Editing an antibody Fv against the Toprim domain of RecR

A methionine, greasy and flexible, lies on a helix between a glutamate one turn before it and an arginine one turn after. This mix of nonpolar surface and charge belongs to the target, the Toprim domain of Staphylococcus aureus recombination protein RecR.

Target sequence: SVICVVEDDKDVIAMEKMREYKGLYHVLHGSISPMDGIGPEDINIPSLIERLKNDEVSELILAMNPNLEGESTAMYISRLVKPIGIKVTRLAQGLS

Starting antibody Fv: VH: QITLKESGPTLVKPTQTLTLTCTVSGFSEEDSFLHWIRQPPGKALEWLGVINSSGQKLYNAAFMSRLTITKDNSKNQVVLTMNNMDPVDTATYYCARSDDESIFHEYWGQGTLVTVSS VL: DIQMTQSPSSLSASVGDRVTITCKASQDIGYFLAWYQQKPGKAPKLLIYDNETRITGVPDRFSGSGYGTDFTFTISSLQPEDIATYFCQQTPVLLSTFGQGTKLEIK

Backbone model:
């Protein structure tokens, strides 16, 4: 299956409005923010990793917002899941 | 191949503002982060801050009150400005580039020694 | 901020010796640790990232191991050209910190 990772519920709505994606979603409910002291353990990244280990996931689409926090979050997730061997695709423009 | 080169003054008086420029040359297909890192003589590297391709920034909290990083995409340059320099700020200043597959890749500038003294 | 404590601060060994340098993180950083070599007057050179992954061209005598908070860098058989200072770096997020370095010398 394909999982699209988004920062919040509004991003799911935005992705559905594009009418091109039919897969599943994982909602992080935040982003990594060093300035605010928000790390990976403070958002739904550990549960994403568990989901990837337990499910038959062929591709992870990273749809973080196009800002520093979103880029940091996407970079972290990409590096973390790379050893699992799942295809990781990052949206060029992100969601608005 | 990507190369980085730091330029700017090598001597600054206490209380003055330091301005350093990192010129990026070579091929790049992807979004990237450009970091400023310094190394006081005989001491550890200290990460100062980062700027992404769209100009968004993150600074080390210890320096953020006097640090500004800006980017001029038309010239492929990233500029470090550090106010109120003090002799303890004497260090070699490096720019370094990372891509979305690693935080610090193998792309470092040669570094420039900045001495802060009267 | 995550503190990186590196030991020893200096080390003297003979050619052919196995050399071990450690870094300890103040909190769990998974496997997101890099090792650098720095020779006098030069920029740091990345040797190993993500704990165990060598950069292309780095000899296989250099290796990294560990997870979480305790990390080890090993030179399996020290060569004369390995004289340098070695640093670790935690890299789980953009804000990064470095170990204080280990100066390696040949007896």
């Amino acid at each position: 299956s394909v999982i699209c990772v988004v920062e919040d519920d509004k991003d799911v709505i935005a992705m559905e409005k594009m009418r091109e994606y039919k897969g599943l979603y994982h909602v992080l409910h935040g982003s990594i923010s060093p300035m605010d002291g928000i790390g990976p353990e403070d958002i739904n990244i550990p549960s994403l990793i568990e989901r990837l280990k337990n499910d038959e996931v062929s591709e992870l689409i990273l749809a973080m917002n196009p800002n520093l926090e979103g880029e940091s979050t996407a970079m972290y997730i990409s590096r973390l899941v790379k050893p699992i061997g799942i295809k990781v695709t990052r949206l060029a423009q992100g969601l608005s | 191949q990507i190369t980085l080169k730091e330029s700017g003054p090598t001597l600054v008086k206490p209380t003055q503002t330091l301005t350093l420029t990192c010129t990026v040359s070579g091929f790049s297909e992807e979004d990237s982060f450009l970091h400023w890192i310094r190394q006081p003589p005989g001491k550890a590297l200290e990460w100062l801050g980062v700027i992404n391709s769209s100009g968004q920034k993150l600074y080390n909290a210890a320096f953020m009150s006097r640090l500004t990083i800006t980017k001029d995409n038309s010239k492929n340059q990233v500029v470090l400005t550090m106010n109120n320099m003090d002799p303890v700020d004497t260090a070699t200043y490096y720019c370094a580039r990372s891509d979305d597959e690693s935080i610090f890749h193998e792309y470092w500038g040669q570094g420039t020694l900045v001495t802060v003294s009267s | 901020d995550i503190q990186m404590t590196q030991s020893p601060s200096s080390l003297s060994a003979s050619v052919g010796d196995r050399v071990t340098i450690t870094c300890k993180a103040s909190q769990d950083i998974g496997y997101f640790l890099a090792w650098y070599q720095q020779k006098p007057g030069k920029a740091p050179k990345l040797l190993i990232y993500d704990n165990e992954t060598r950069i292309t061209g780095v000899p296989d005598r250099f290796s990294g191991s560990g997870y979480g908070t305790d990390f080890t860098f090993t030179i399996s058989s020290l060569q004369p050209e390995d004289i340098a200072t070695y640093f670790c770096q935690q890299t789980p997020v953009l804000l990064s910190t470095f170990g204080q370095g280990t100066k390696l010398e040949i007896k």

Binder residues are marked HC for the heavy chain or LC for the light chain, and unmarked residues are the target's. Numbering runs sequentially along each chain. All structures here are predicted, and each edit's effect is inferred from a computed assessment of the interface, not measured. Every round starts from the parent, the best design so far.

What does HC E101→D do in CDR-H3? The predicted effect is neutral, and the parent stays. The edit keeps the negative charge and shortens the side chain by one carbon. Neither the starting design nor this variant can be placed reliably on the target, so their contacts cannot be trusted.

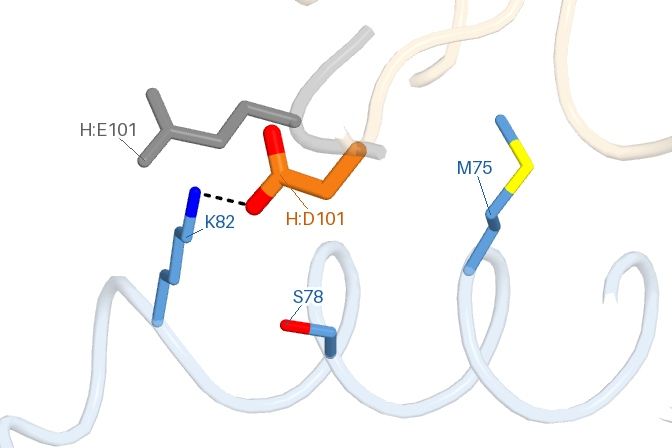
HC E101→D, with the old side chain in gray, the new one in orange and target M75, S78 and K82 in blue. Only one of the repeated predictions is pictured each time, with dashes for its possible hydrogen bonds; only those that persist from model to model count as bonds in the text.

How do HC N52→Y and HC L58→Y fare together in CDR-H2? The pair scores below the parent and is dropped. Aromatic rings replace a small amide and an aliphatic side chain, adding bulk to the loop. No dependable binding mode emerges, and neither edit can be singled out.

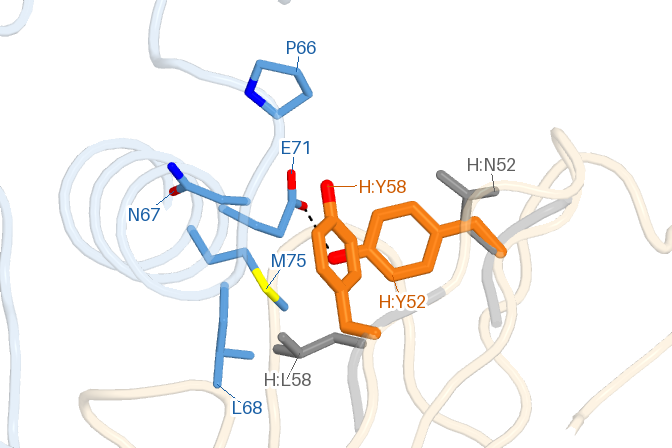
HC N52→Y and HC L58→Y with target P66, N67, L68, E71 and M75, the old binder laid onto the new pose.

What follows from HC F33→W in CDR-H1 with LC T91→E in CDR-L3? The calculation disfavors the combination. One edit enlarges a ring and the other turns a small neutral side chain into an acid, but the placement remains too uncertain to show which matters.

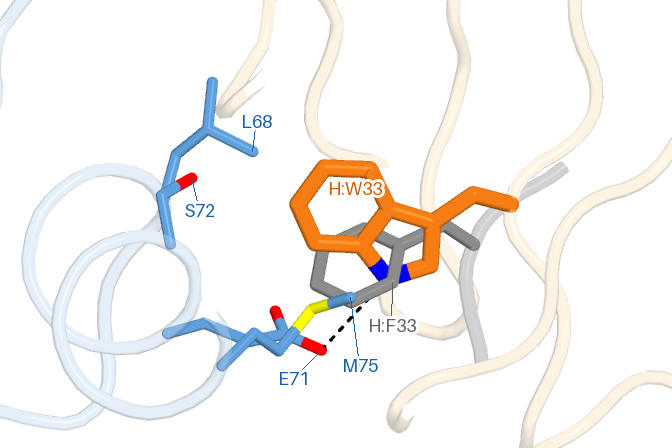
HC F33→W with target L68, E71, S72 and M75.

Does HC D31→T in CDR-H1 alter the prediction? Hardly at all, and the parent is retained. Trading a negative charge for a branched, hydroxyl-bearing side chain leaves the Fv without a settled position.

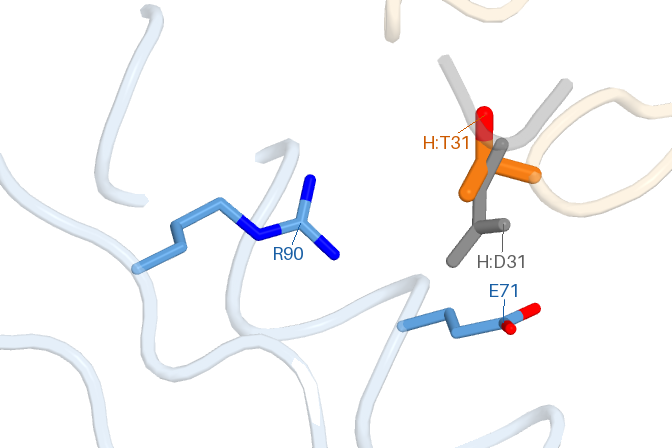
HC D31→T with target E71 and R90.

Where does HC D100→V in CDR-H3 leave the design? It scores about level with the parent and is not kept. A small hydrophobic group replaces an acid, and the modelled complex is still undefined.

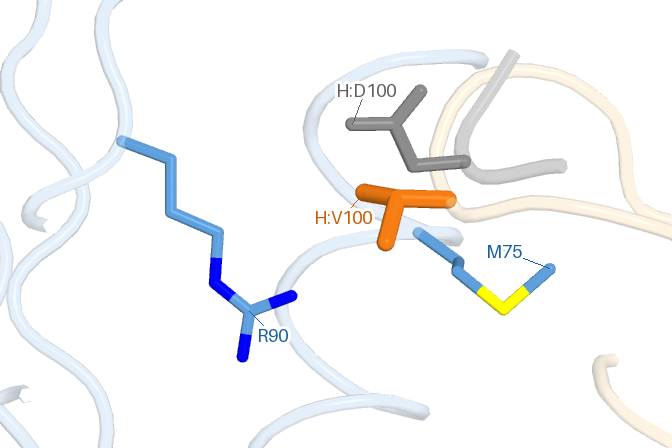
HC D100→V with target M75 and R90.

What comes of combining HC N52→Y, HC D100→F and, in CDR-L2, LC D50→Q? The variant is a poorer predicted binder. It loses two acids and gains two rings, with no trustworthy contacts to explain the decline. HC N52→Y has now appeared in two disfavored variants, though never alone.

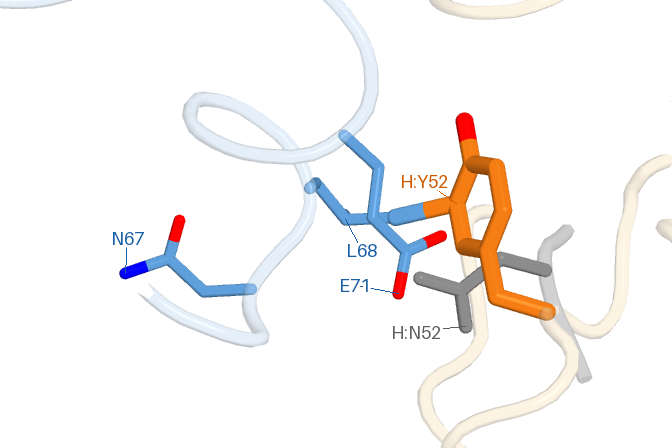
HC N52→Y with target N67, L68 and E71.

How does the calculation treat HC I103→V in CDR-H3, LC Y31→F in CDR-L1 and LC D50→K together? The predicted effect is negative, so the starting design remains the parent. The first two edits trim a carbon and a hydroxyl, while the third reverses a charge. That reversal is the most drastic chemically, but without a credible complex the cause stays open.

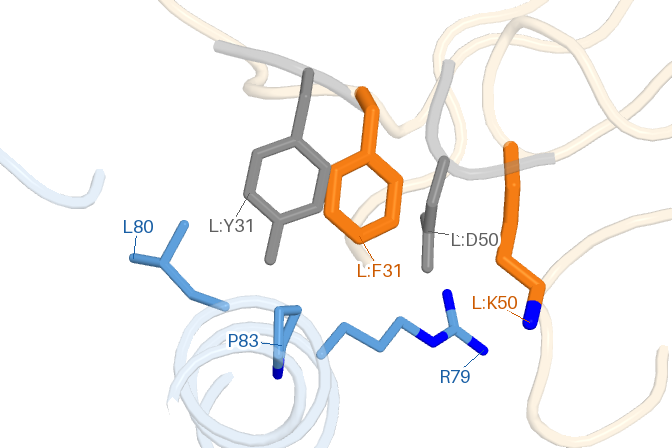
LC Y31→F and LC D50→K with target R79, L80 and P83.

What happens when HC L58→Y is paired with HC E101→D? The modelled interaction gets stronger, and both edits pass into a new parent. The Fv, previously unplaced, now takes a defined position. HC Y58 rests against N67, L68 and E71 and hydrogen-bonds to E71, while HC D101 lies against S78 and R79.

Tyrosine suits such a patch, offering a ring for nonpolar atoms and a hydroxyl for the glutamate. Since HC E101→D alone is neutral, the tyrosine appears to make the difference here. Its poorer showing in the second round could reflect either the presence of HC Y52 or the absence of HC D101.

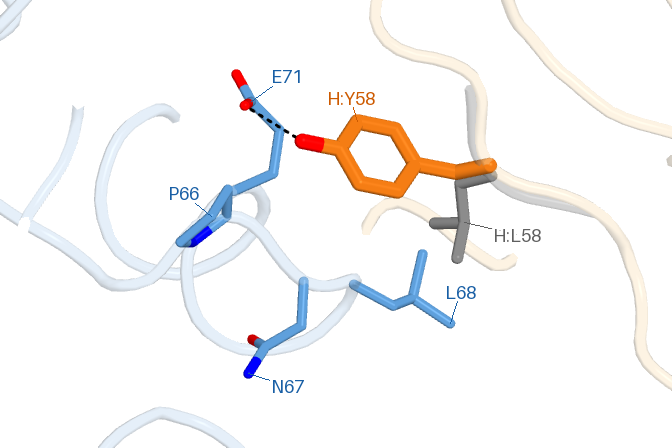
HC L58→Y with target P66, N67, L68 and E71, the old binder laid onto the new pose.

What is the effect of LC D50→Y? It is strongly negative in the prediction, and the edit is discarded. In the parent, LC D50 forms a salt bridge with R79. Tyrosine is bulkier and uncharged, and with it the whole Fv loses its defined position, suggesting that the charge pair helps anchor the complex.

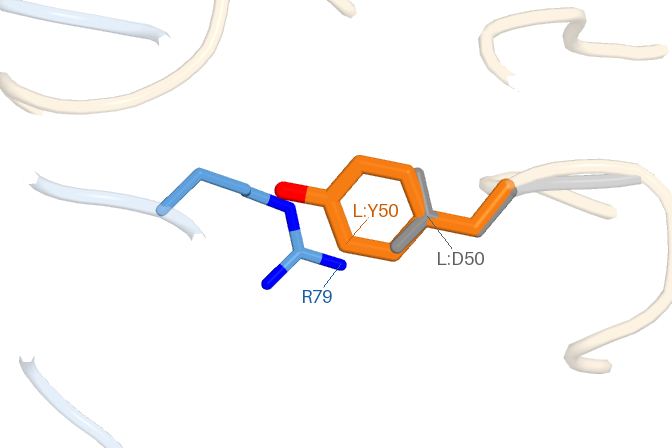
LC D50→Y with target R79, the variant laid onto the parent's pose.

How does HC F33→R compare with the parent? The two score about the same, so phenylalanine stays. Arginine lies against E71 and M75 as the ring does and adds a salt bridge to E71, but it also brings positive charge close to R90. Elsewhere LC Y31 gains contact with L80, while HC Y58 loses its hydrogen bond to E71, HC D100 its salt bridge to K82 and HC D101 its contact with R79. The gains and losses plausibly cancel.

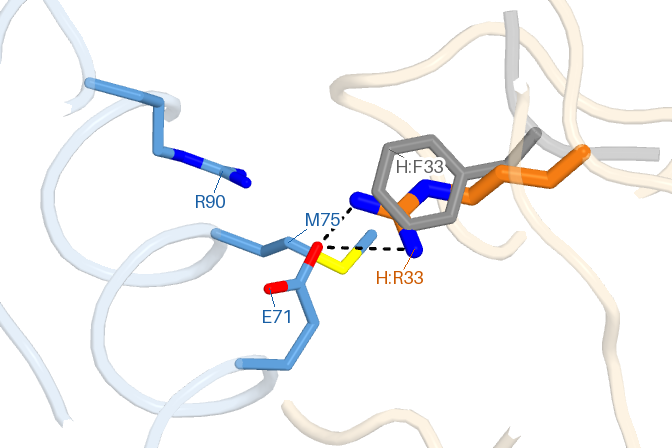
HC F33→R with target E71, M75 and R90.

What do HC D100→F, HC D101→Y and LC D50→Y do as a set? The modelled interaction gets much weaker. In the parent, HC D100 pairs with K82 and has a backbone hydrogen bond with R90, HC D101 touches S78 and R79, and LC D50 pairs with R79. With aromatics replacing the acids that face this basic patch, no reliable arrangement survives. LC D50→Y is very damaging by itself, however, so the cost of the HC edits is unknown.

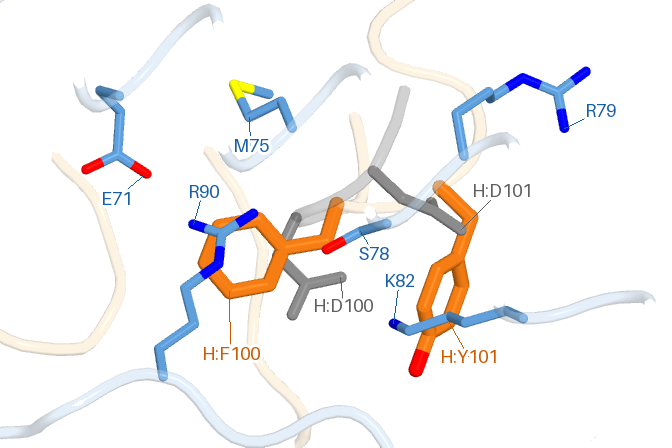
HC D100→F and HC D101→Y with target S78, R79, K82 and R90, the variant laid onto the parent's pose.

How does LC V93→F in CDR-L3 turn out? It gives a far better predicted binder, which becomes the parent. Valine touches P34 and S72, and phenylalanine keeps both while reaching L68 and E69. HC W47 and LC L95 also come into contact with L68. The larger ring probably fills space that valine leaves open, helping to bury the target's leucine.

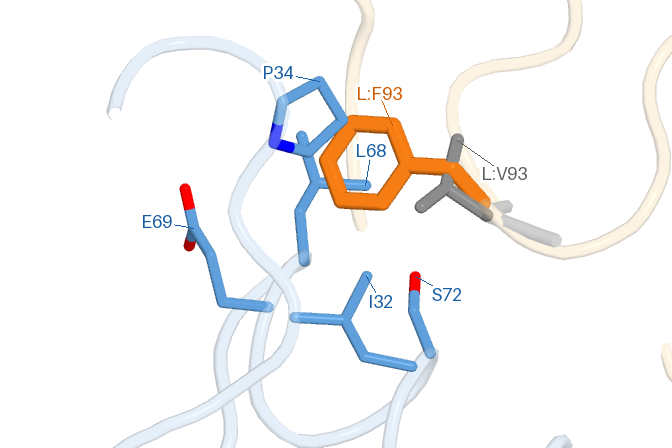
LC V93→F with target I32, P34, L68, E69 and S72.

What about HC F104→Y in CDR-H3 with LC L94→I in CDR-L3? This variant scores below the parent and is set aside. HC F104 sits against R79, whereas the tyrosine only grazes it. LC I94 preserves leucine's contacts with L68, E71 and M75 and its backbone hydrogen bond with S72. Looser packing at R79 may be responsible, but the changed branching at LC 94 could also contribute.

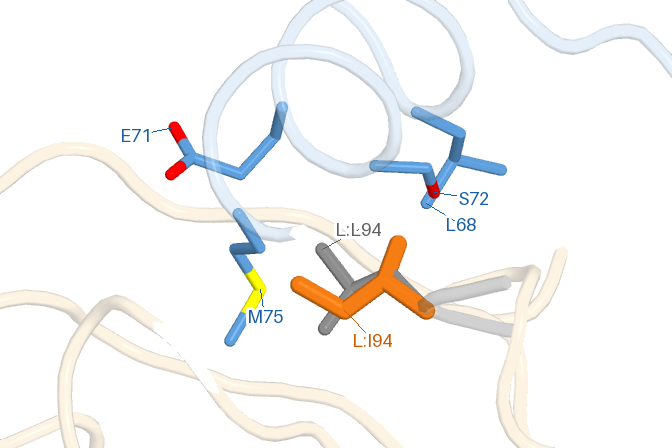
LC L94→I with target L68, E71, S72 and M75.

What results from HC Y58→W together with LC L95→G in CDR-L3? The calculation heavily disfavors the pair. In the parent, HC Y58 covers P66, N67, L68 and E71 and hydrogen-bonds to E71, while LC L95 touches L68. Tryptophan is larger and lacks the hydroxyl, and glycine removes a side chain and loosens the backbone. The variant has no dependable placement, perhaps because packing around L68 is disturbed by one edit or both.

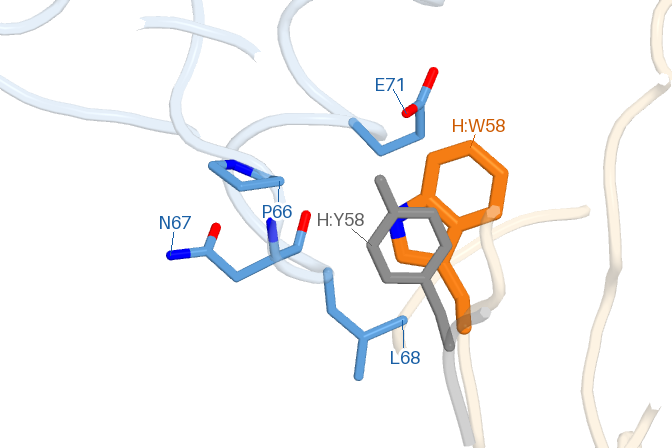
HC Y58→W with target P66, N67, L68 and E71, the variant laid onto the parent's pose.

How does the design respond to HC D100→E with LC G30→N in CDR-L1 and LC P92→A in CDR-L3? The predicted effect is positive, and all three are carried forward. HC E100 keeps the salt bridge to K82 and the backbone hydrogen bond with R90. LC N30 touches and hydrogen-bonds to Y76, where glycine has no consistent contact. LC A92 also settles against Y76, while proline only brushes it and S72.

Meanwhile HC D101 trades packing on S78 for a hydrogen bond to it, and gains contact with K82 and a salt bridge to R90. HC W47 loses touch with L68. Closer engagement of Y76 and better charge pairing are both plausible reasons, and no single edit can take the credit.

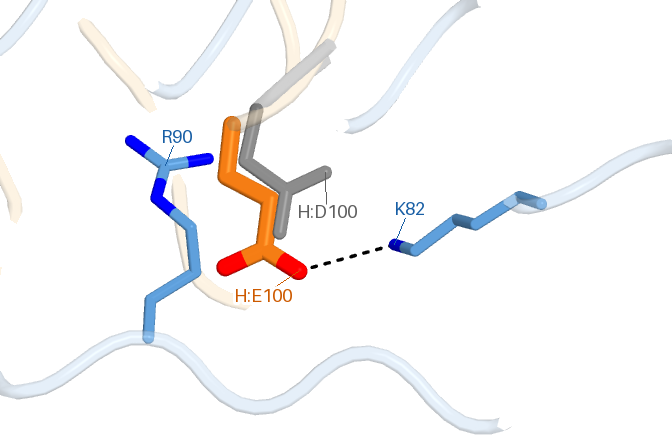
HC D100→E with target K82 and R90.

What does HC I103→L do? The modelled interaction gets weaker, so isoleucine stays. Both isomers rest on M75, and the differences appear elsewhere. LC T91 loses a hydrogen bond to R79, LC F93 shifts from L68 and S72 to P40 and Y76, and HC D101 gains a backbone hydrogen bond with R79. Moving the side chain's branch may reseat the Fv enough to disturb CDR-L3.

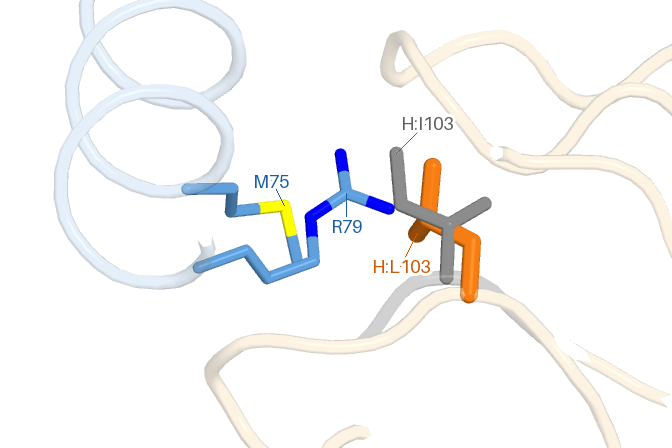
HC I103→L with target M75 and R79.

The best design overall carries HC L58→Y, HC D100→E, HC E101→D, LC G30→N, LC P92→A and LC V93→F. It is a far better predicted binder than the start, and its interface is modelled with confidence.

Final sequence: VH: QITLKESGPTLVKPTQTLTLTCTVSGFSEEDSFLHWIRQPPGKALEWLGVINSSGQKYYNAAFMSRLTITKDNSKNQVVLTMNNMDPVDTATYYCARSDEDSIFHEYWGQGTLVTVSS VL: DIQMTQSPSSLSASVGDRVTITCKASQDINYFLAWYQQKPGKAPKLLIYDNETRITGVPDRFSGSGYGTDFTFTISSLQPEDIATYFCQQTAFLLSTFGQGTKLEIK

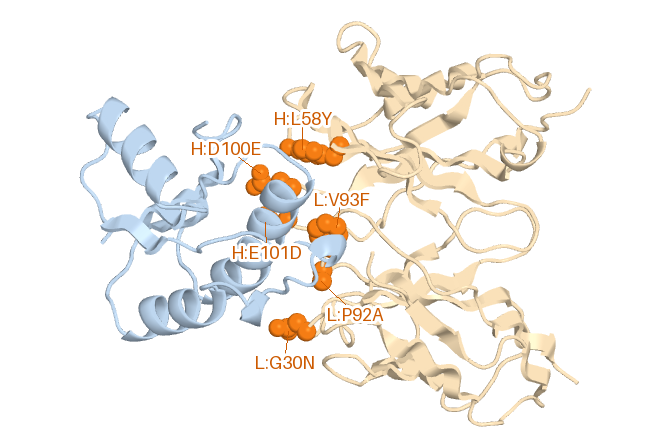
The whole final complex, with the target in pale blue, the binder in pale orange and side chains that differ from the start as orange spheres.

Against this target, the predictions favor close-fitting nonpolar side chains over P34, L68 and M75. The clearest gains come with phenylalanine at LC 93, which in the final design spans I32, P34, L68 and S72, and tyrosine at HC 58, which combines packing with a hydrogen bond to E71. LC L94 and LC L95 help enclose L68, while HC F33, HC I103 and LC L94 cover M75. Around Y76, asparagine at LC 30 and alanine at LC 92 join LC F32, though their support comes only from a combined round.

At the basic patch, the predictions favor acids: LC D50 facing R79, and HC E100 and HC D101 facing K82 and R90. LC T91 adds hydrogen bonding to R79.

The calculation argues most clearly against replacing LC D50, since every variant that does so scores below its parent. It also disfavors tryptophan at HC 58 combined with glycine at LC 95, and finds no net gain from arginine at HC 33, near R90. Even conservative edits, such as HC I103→L or HC F104→Y with LC L94→I, weaken the modelled interaction, so the site appears to need the particular shape of each side chain as well as its chemical class.